A tryptophan, set among phenylalanine, valine and isoleucine side chains, marks a hydrophobic patch on the target, the FKBP-type domain of bovine peptidyl-prolyl cis-trans isomerase FKBP2. The binder is an antibody Fv that covers this patch and a neighbouring glycine-rich loop. All structures and binding effects here are inferred by computation, not observed in experiments.

Target sequence: GDVLHMHYTGKLEDGTEFDSSLPQNQPFVFSLGTGQVIKGWDQGLLGMCEGEKRKLVIPSELGYGERGAPPKIPGGATLVFEVELLKIE

Starting design: VH: QVQLVQSGAEVKKPGASVKVSCKASGYTSTDYIMHWVRQAPGQGLEWMGRIRVELNWIKYAPRLQDRVTMTRDTSTSTVYMELSSLRSEDTAVYYCARDDYDETGMSNGMAYWGQGTTVTVSS VL: DVVMTQSPLSLPVTLGQPASISCKSSQSLKGFRGVILLNWFQQRPGQSPRRLIYKASDRASGVPDRFSGSGSGTDFTLKISRVEAEDVGVYYCMQHRHVPHTFGQGTRLEIK

The two are predicted to dock like this:
Amino acid sequence: GDVLHMHYTGKLEDGTEFDSSLPQNQPFVFSLGTGQVIKGWDQGLLGMCEGEKRKLVIPSELGYGERGAPPKIPGGATLVFEVELLKIE
Amino acid sequence: QVQLVQSGAEVKKPGASVKVSCKASGYTSTDYIMHWVRQAPGQGLEWMGRIRVELNWIKYAPRLQDRVTMTRDTSTSTVYMELSSLRSEDTAVYYCARDDYDETGMSNGMAYWGQGTTVTVSS
Amino acid sequence: DVVMTQSPLSLPVTLGQPASISCKSSQSLKGFRGVILLNWFQQRPGQSPRRLIYKASDRASGVPDRFSGSGSGTDFTLKISRVEAEDVGVYYCMQHRHVPHTFGQGTRLEIK
Repeated sequence: GDVLHMHYTGKLEDGTEFDSSLPQNQPFVFSLGTGQVIKGWDQGLLGMCEGEKRKLVIPSELGYGERGAPPKIPGGATLVFEVELLKIE
Repeated sequence: QVQLVQSGAEVKKPGASVKVSCKASGYTSTDYIMHWVRQAPGQGLEWMGRIRVELNWIKYAPRLQDRVTMTRDTSTSTVYMELSSLRSEDTAVYYCARDDYDETGMSNGMAYWGQGTTVTVSS
Repeated sequence: DVVMTQSPLSLPVTLGQPASISCKSSQSLKGFRGVILLNWFQQRPGQSPRRLIYKASDRASGVPDRFSGSGSGTDFTLKISRVEAEDVGVYYCMQHRHVPHTFGQGTRLEIK
């Protein structure tokens, strides 16, 4: 239920970047475990400490499934996120 | 066919407490978020807080956090909201509301609502 | 707290005519990857609220297609293409992007 402030970069398995918080230097802020993010994030970010960097490899079942998120995320895609937890509120 | 059935109407005096129950039925898991929302007579809706039932993770509205307590009994699929130190302005209909989720696990928000419980606070 | 401002607060409409309700938020409601955490609810007289729209534009199951939602950022609209007698009630927008979750003041729709 904690509010997390995160930087992230998301890539497909082939290294193609589809999203990042870094260019705008604006952390993404959300409540963990409340369905504000995909399931792979709500599960994979549990137990992170402030200052920790983590790599998440998210199978499509915990991400965008067979539908994907066009145009950048095809159906069935495994997602690789590099994340940094800046602050816990 | 999720259904939320709340406890019956209550009449209370100022300074008392009230505990309202909300029982989920149908094919429900214990891993969901239940909200409490109230509506004073002739007024709009006010969010009071939420509980993620499986994990007992609770967030209260700041205006109410020192008077509201949310609990659950997973064996009976029931959540409770208790409001203490009642005042006349706490007279309202109290609703429970349960989230649903999309394929990615993200919440779509307050999909199912109970029938409401009228709480009247008068001297 | 995020303030949700609806207009109009009272909306008399002739049967069969369109209706439009505005909702403005004091902060962006965009969440993860741009998903908008804005819902619309209908409350008929004497009844519990019923969700009509979620994610600003997605119609909830069982909601007639004459209801539609649109908008992005901080400005949102609920439209009813042809008002029917059963549409009488109060309509609320609600944001669940930020804690506390907050509702608009409500718009009372009446048949004139």

Residues are numbered sequentially along each chain, not by an antibody numbering scheme.

Problem: What happens to binding in the heavy-chain Arg52→Asn + heavy-chain Ser107→Thr + light-chain His101→Asp variant?

Solution: It is predicted to go up, and this variant becomes the running best. In CDR-H2, Asn52 keeps arginine's hydrogen bond to the backbone of target Gly33 but no longer lies against it. In CDR-H3, Thr107 retains serine's packing and backbone hydrogen bond with target Gly35. Position 101 in CDR-L3 makes no lasting contact before or after. Elsewhere, heavy-chain Asp31 gains a salt bridge to target Lys39, heavy-chain Trp57 reaches target Leu32, and light-chain Leu37 meets target Gln36. The benefit may be indirect, and no single mutation can take the credit.

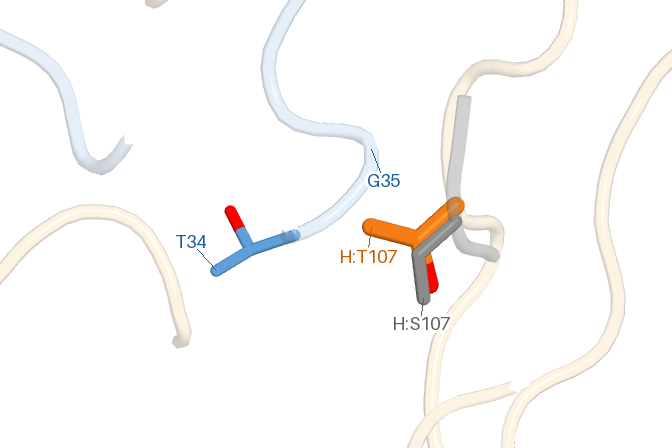
Heavy-chain Ser107→Thr, with the old side chain in gray, the new one in orange, and target Thr34 and Gly35 in blue. Each close-up shows one of several predicted models, with close polar atoms joined by dashes; only those that persist from model to model count as bonds in the text.

Problem: If we introduce heavy-chain Asn56→Asp, should we expect the binder to improve?

Solution: No, expect no meaningful change, so the running best stays. Neither side chain at this CDR-H2 position steadily touches the target, which probably leaves the new charge without a partner.

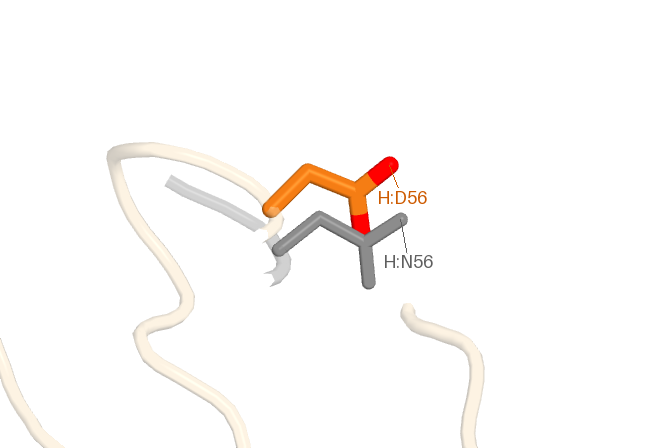
Heavy-chain Asn56→Asp, with no target residue near enough to draw.

Problem: Is this binder improved by light-chain Arg33→Met?

Solution: It appears so; predicted binding improves and the mutation is kept. In CDR-L1, arginine rests against target Phe18 and Asp19, with a salt bridge to Asp19 and a hydrogen bond to target Tyr64. Methionine keeps the packing and gives up both polar links. Burying a charge means stripping away its water, and beside these aromatic rings the polar links may not repay that cost.

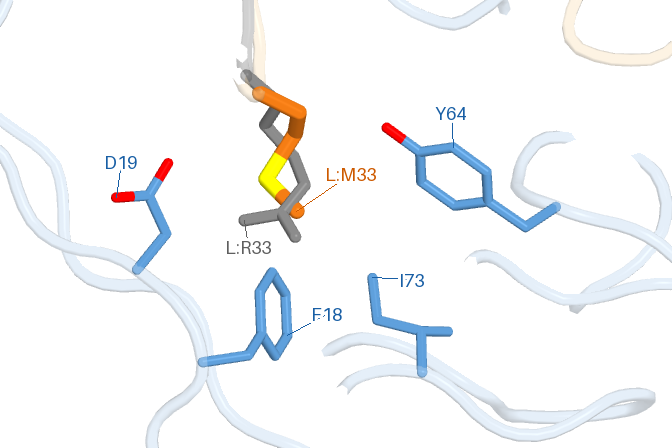
Light-chain Arg33→Met beside target Phe18, Asp19, Tyr64 and Ile73.

Problem: What happens to binding in the heavy-chain Asp31→Asn + Ile33→Leu + Trp57→Tyr variant?

Solution: It is predicted to fall sharply, and the variant is dropped. In the running best, CDR-H1 Asp31 pairs with target Lys39 and Ile33 rests on target Thr34, while CDR-H2 Trp57 covers target Leu32 and Leu46. The variant cannot be placed reliably on the target, so its contacts are unknown. Losing the charge while reshaping two hydrophobic contacts is a plausible cause.

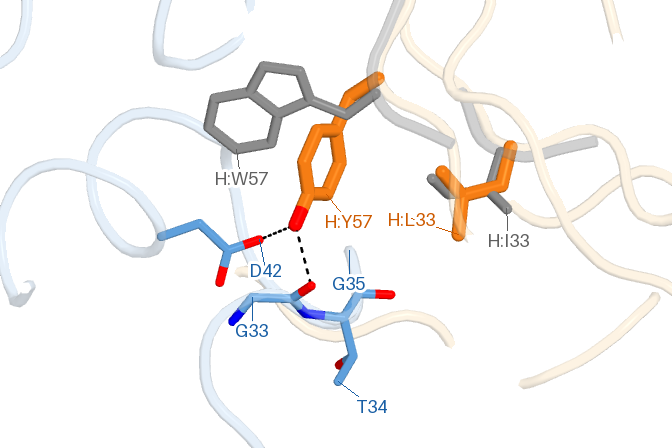
Heavy-chain Trp57→Tyr + Ile33→Leu near target Gly33, Thr34, Gly35 and Asp42, with the old binder overlaid on the new pose.

Problem: If we introduce heavy-chain Trp57→Phe + Thr104→Tyr + Gly105→Tyr, should we expect an improvement?

Solution: No, expect a large decline; the running best stands. In CDR-H3, Tyr104 keeps contact with target Tyr64 and bonds to the Gly68 backbone, but loses threonine's backbone bond to target Lys39. Tyr105 presses against target Gly35, Lys39 and Asp42, where glycine hardly makes contact. Phe57 keeps target Leu46 but loses Leu32, and the heavy-chain Asp31 salt bridge disappears. The two added rings may displace CDR-H3, though the mutations' effects cannot be separated.

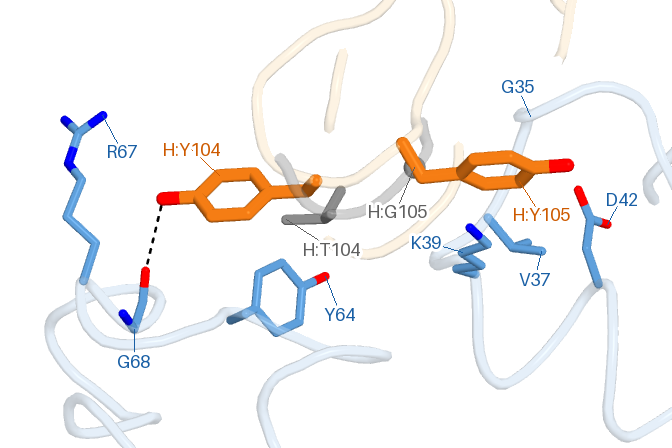
Heavy-chain Thr104→Tyr + Gly105→Tyr among target Gly35, Lys39, Asp42, Tyr64 and Gly68.

Problem: Is this binder improved by heavy-chain Tyr101→Phe?

Solution: It appears so, with a slight predicted gain that is carried forward. This CDR-H3 tyrosine only grazes target Thr34 and Gly35, whereas phenylalanine settles onto Gly35. Removing the hydroxyl may let the ring lie closer to the backbone that glycine leaves exposed.

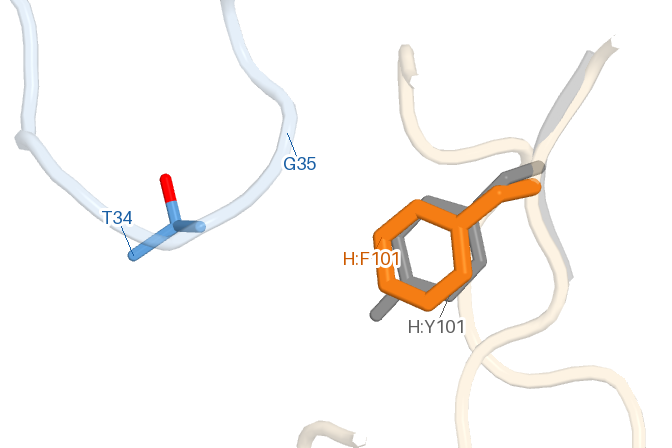
Heavy-chain Tyr101→Phe beside target Thr34 and Gly35.

Problem: What happens to binding in the heavy-chain Asn108→Arg variant?

Solution: It is expected to stay put, and the mutation is not kept. Neither residue at this CDR-H3 position holds a contact with the target, so the extra length and charge apparently go unused.

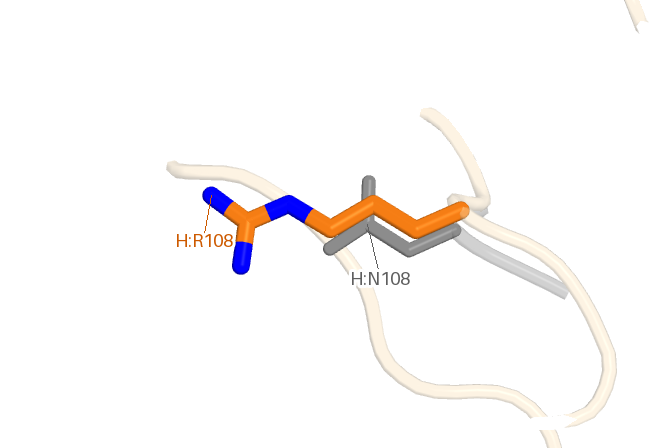
Heavy-chain Asn108→Arg, with no target residue within drawing distance.

Problem: If we introduce heavy-chain Asn52→Thr + Phe101→Tyr + Glu103→Arg, should we expect the binder to improve?

Solution: No, expect a steep decline, leaving the running best unchanged. CDR-H3 Glu103 forms a salt bridge with target Arg67. Arginine puts a like charge there instead, although it bonds to the backbones of target Tyr64 and Gly68. Thr52 also loses the hydrogen bond to target Gly33, and Tyr101 leaves target Gly35. Repulsion plausibly contributes, but it is not tested alone.

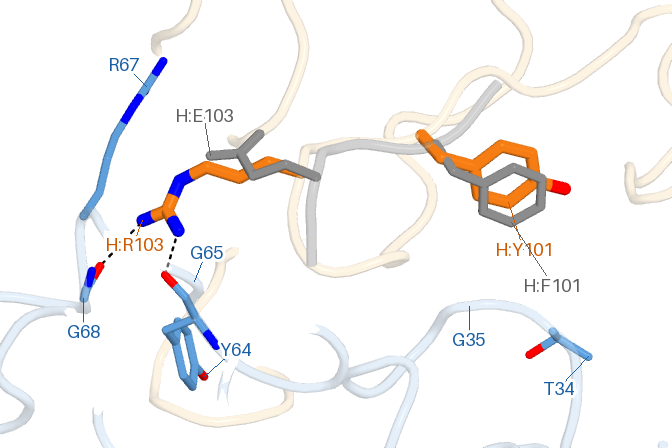
Heavy-chain Glu103→Arg + Phe101→Tyr with target Thr34, Gly35, Tyr64, Arg67 and Gly68.

Problem: Is this binder improved by heavy-chain Lys59→Ile + heavy-chain Thr104→Trp + light-chain Gly31→Trp?

Solution: It appears not; predicted binding worsens greatly and the variant is discarded. Beforehand, Thr104 engages target Lys39 and Tyr64, CDR-H2 Lys59 brushes target Val3 and Glu89, and CDR-L1 Gly31 skims target Phe28. Afterwards, no dependable arrangement of the complex emerges. Two tryptophans may be too bulky for these sites, but there are no contacts to confirm it.

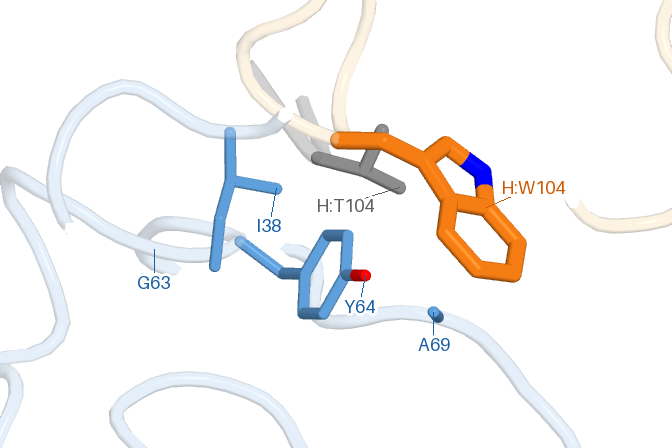
Heavy-chain Thr104→Trp near target Ile38, Gly63, Tyr64 and Ala69, with the old binder overlaid on the new pose.

Problem: What happens to binding in the heavy-chain Trp57→Tyr variant?

Solution: It is predicted to go down, so tryptophan stays. Tyrosine leaves target Leu32 and Leu46 and hydrogen-bonds to the backbones of target Gly1 and Asp2. Polar contacts with a potentially mobile chain end seem a poor exchange for covering two leucines.

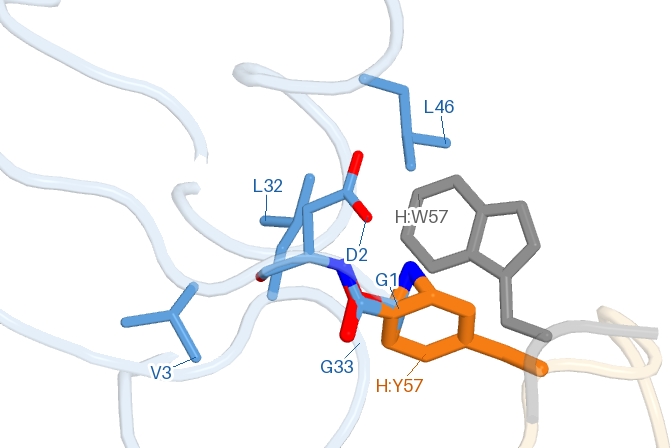
Heavy-chain Trp57→Tyr among target Gly1, Asp2, Leu32 and Leu46.

Problem: If we introduce heavy-chain Asn52→Arg + Phe101→Tyr + Thr107→Ser, should we expect an improvement?

Solution: No, expect a decline; these reversions to the starting residues are not kept. The hydrogen bonds to target Gly33 and Gly35 survive, but Tyr101 loses its packing on Gly35, and heavy-chain Trp57 comes off both target leucines. The running best's trio therefore seems to help through packing more than through hydrogen bonding.

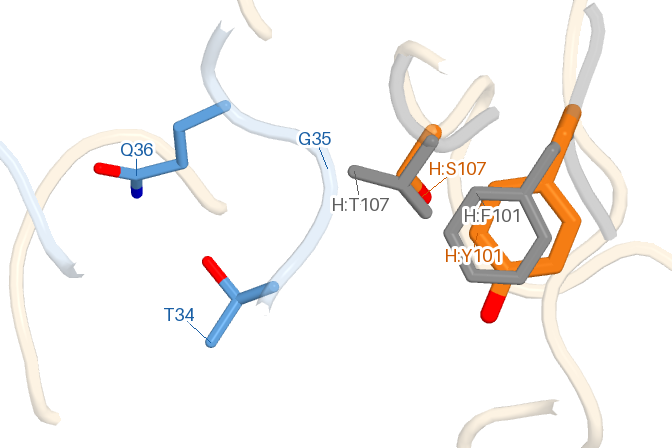
Heavy-chain Thr107→Ser + Phe101→Tyr beside target Thr34, Gly35 and Gln36.

Problem: Is this binder improved by heavy-chain Trp57→Leu?

Solution: It appears not; predicted binding is about the same, and the running best stays. Leucine only lightly touches target Asp2, Leu32 and Gly33, but heavy-chain Leu55 takes over the contact with target Leu46. Tryptophan thus seems replaceable when a neighbour helps cover the hydrophobic surface.

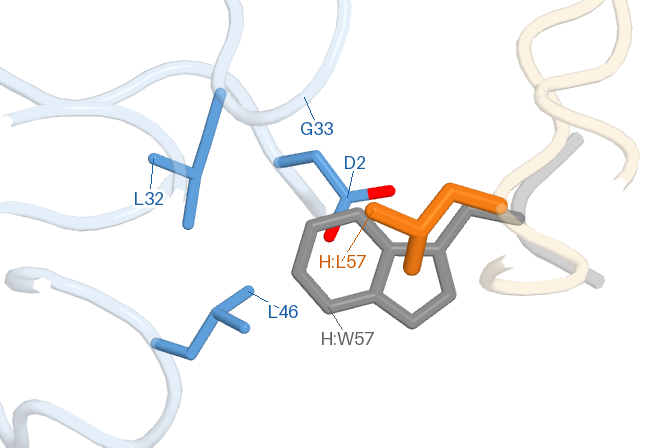
Heavy-chain Trp57→Leu near target Asp2, Leu32, Gly33 and Leu46.

Problem: What happens to binding in the heavy-chain Met106→Trp variant?

Solution: It is predicted to drop steeply, so methionine remains. This CDR-H3 residue nestles against target Gln36, Val37 and Ile38. With tryptophan, the antibody finds no well-defined position on the target. The site probably accommodates a slim, flexible chain but not a rigid double ring.

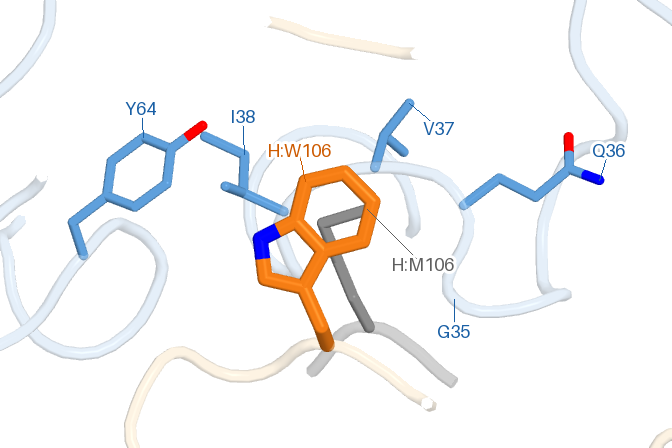
Heavy-chain Met106→Trp with target Gly35, Gln36, Val37, Ile38 and Tyr64.

Problem: If we introduce heavy-chain Thr104→His + Gly105→Trp + Met106→Gln, should we expect the binder to improve?

Solution: No, expect a large decline, and none of these is kept. His104 trades the backbone bond with target Lys39 for a bond to target Gly63. Trp105 spreads over the target's glycine-rich loop, Lys39 and Asp42. Gln106 keeps target Val37 and Ile38 but loses Gln36, and light-chain Arg97 loses its bond to that residue too. The added contacts apparently fail to make up for those they disturb.

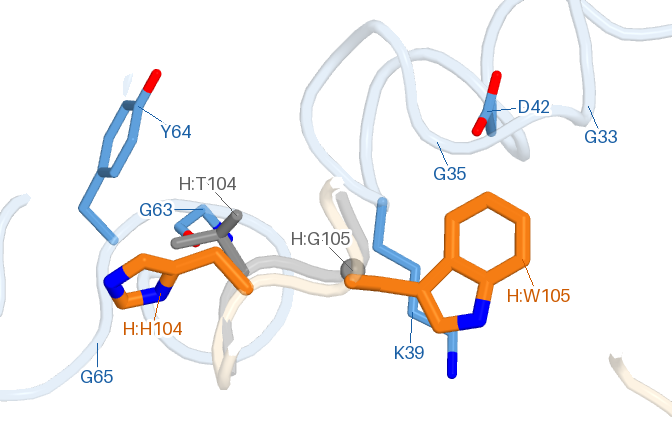
Heavy-chain Thr104→His + Gly105→Trp among target Gly33, Gly35, Lys39, Asp42, Gly63 and Tyr64.

Problem: Is this binder improved by light-chain Met33→Tyr?

Solution: It appears not; predicted binding hardly changes, and methionine stays. Tyrosine preserves the packing on target Phe18 and Asp19, reaches Ala69 and Ile73, and bonds to the backbones of Ala69 and Lys72. Contacts along target Thr34 to Gln36 also rearrange, perhaps offsetting these gains. Both uncharged residues seem to suit this position.

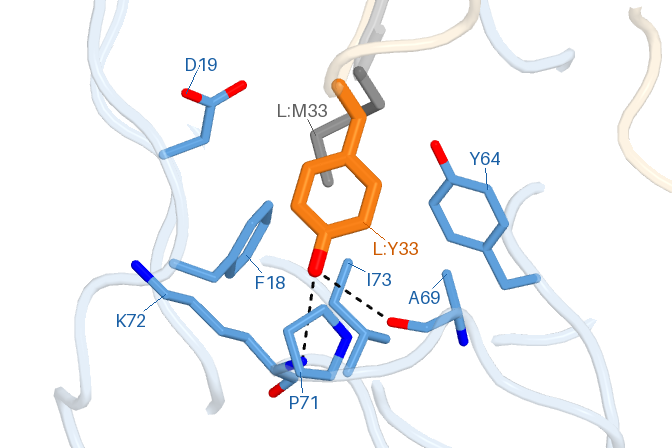
Light-chain Met33→Tyr beside target Phe18, Asp19, Ala69, Lys72 and Ile73.

Problem: What happens to binding in the heavy-chain Thr104→Trp + heavy-chain Met106→Ile + light-chain His96→Asn variant?

Solution: Predicted binding probably goes down, though with some doubt, and the running best holds. Trp104 keeps the backbone bond to target Lys39 and adds contact with target Arg67, while Asn96 in CDR-L3 keeps its backbone bond to target Gln36. Ile106 loses methionine's packing on Gln36. With other contacts also gained, the interface does not clearly explain the result.

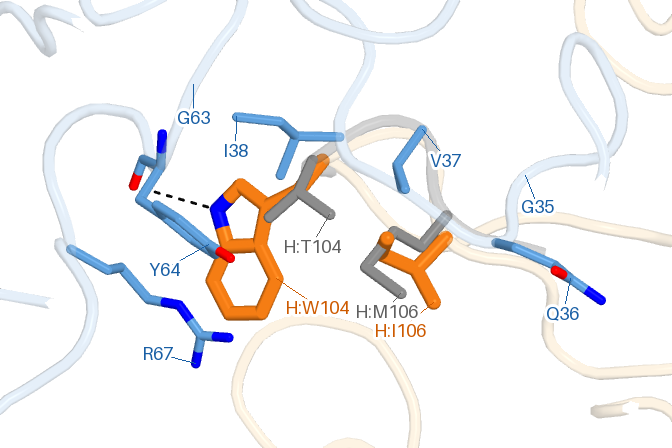
Heavy-chain Thr104→Trp + Met106→Ile with target Gln36, Val37, Ile38, Tyr64 and Arg67.

The overall best design carries heavy-chain Arg52→Asn + Tyr101→Phe + Ser107→Thr and light-chain Arg33→Met + His101→Asp. It is predicted to bind far better than the starting design, with a confidently modelled interface.

Final design: VH: QVQLVQSGAEVKKPGASVKVSCKASGYTSTDYIMHWVRQAPGQGLEWMGRINVELNWIKYAPRLQDRVTMTRDTSTSTVYMELSSLRSEDTAVYYCARDDFDETGMTNGMAYWGQGTTVTVSS VL: DVVMTQSPLSLPVTLGQPASISCKSSQSLKGFMGVILLNWFQQRPGQSPRRLIYKASDRASGVPDRFSGSGSGTDFTLKISRVEAEDVGVYYCMQHRHVPDTFGQGTRLEIK

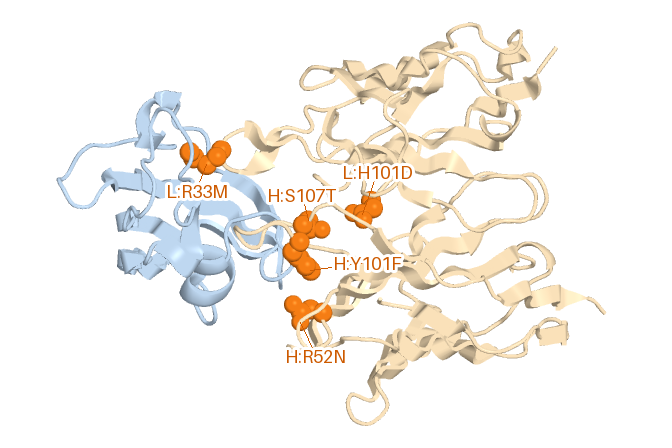
The whole final complex, with the target in pale blue, the binder in pale orange, and side chains that differ from the start as orange spheres.

Against this target, the predictions favor uncharged side chains over the hydrophobic patch. Light-chain Phe32, never varied, meets target Phe28, Val37, Ile38 and Trp41. Light-chain position 33 prefers methionine or tyrosine beside target Phe18, even at the cost of a salt bridge, and flexible heavy-chain Met106 fits along target Gln36 to Ile38. Target Leu46 appears to want hydrophobic cover from heavy-chain Trp57 or its neighbour Leu55.

The predictions also favor a close fit to the target's backbone. Heavy-chain Asn52, Thr107 and Thr104 bond to target Gly33, Gly35 and Lys39 respectively, while heavy-chain Phe101 lies on Gly35. The backbones of light-chain His96 and Arg97 hold target Gln36, and acidic heavy-chain Glu103 complements target Arg67.

They disfavor tryptophan at heavy-chain 106 and tyrosine at heavy-chain 57. On the weaker evidence of combined mutations, they also disfavor large rings at heavy-chain 104 and 105 and a positive charge facing target Arg67. Adding charge at heavy-chain 56 or 108, which lack steady target contacts, brings no predicted benefit.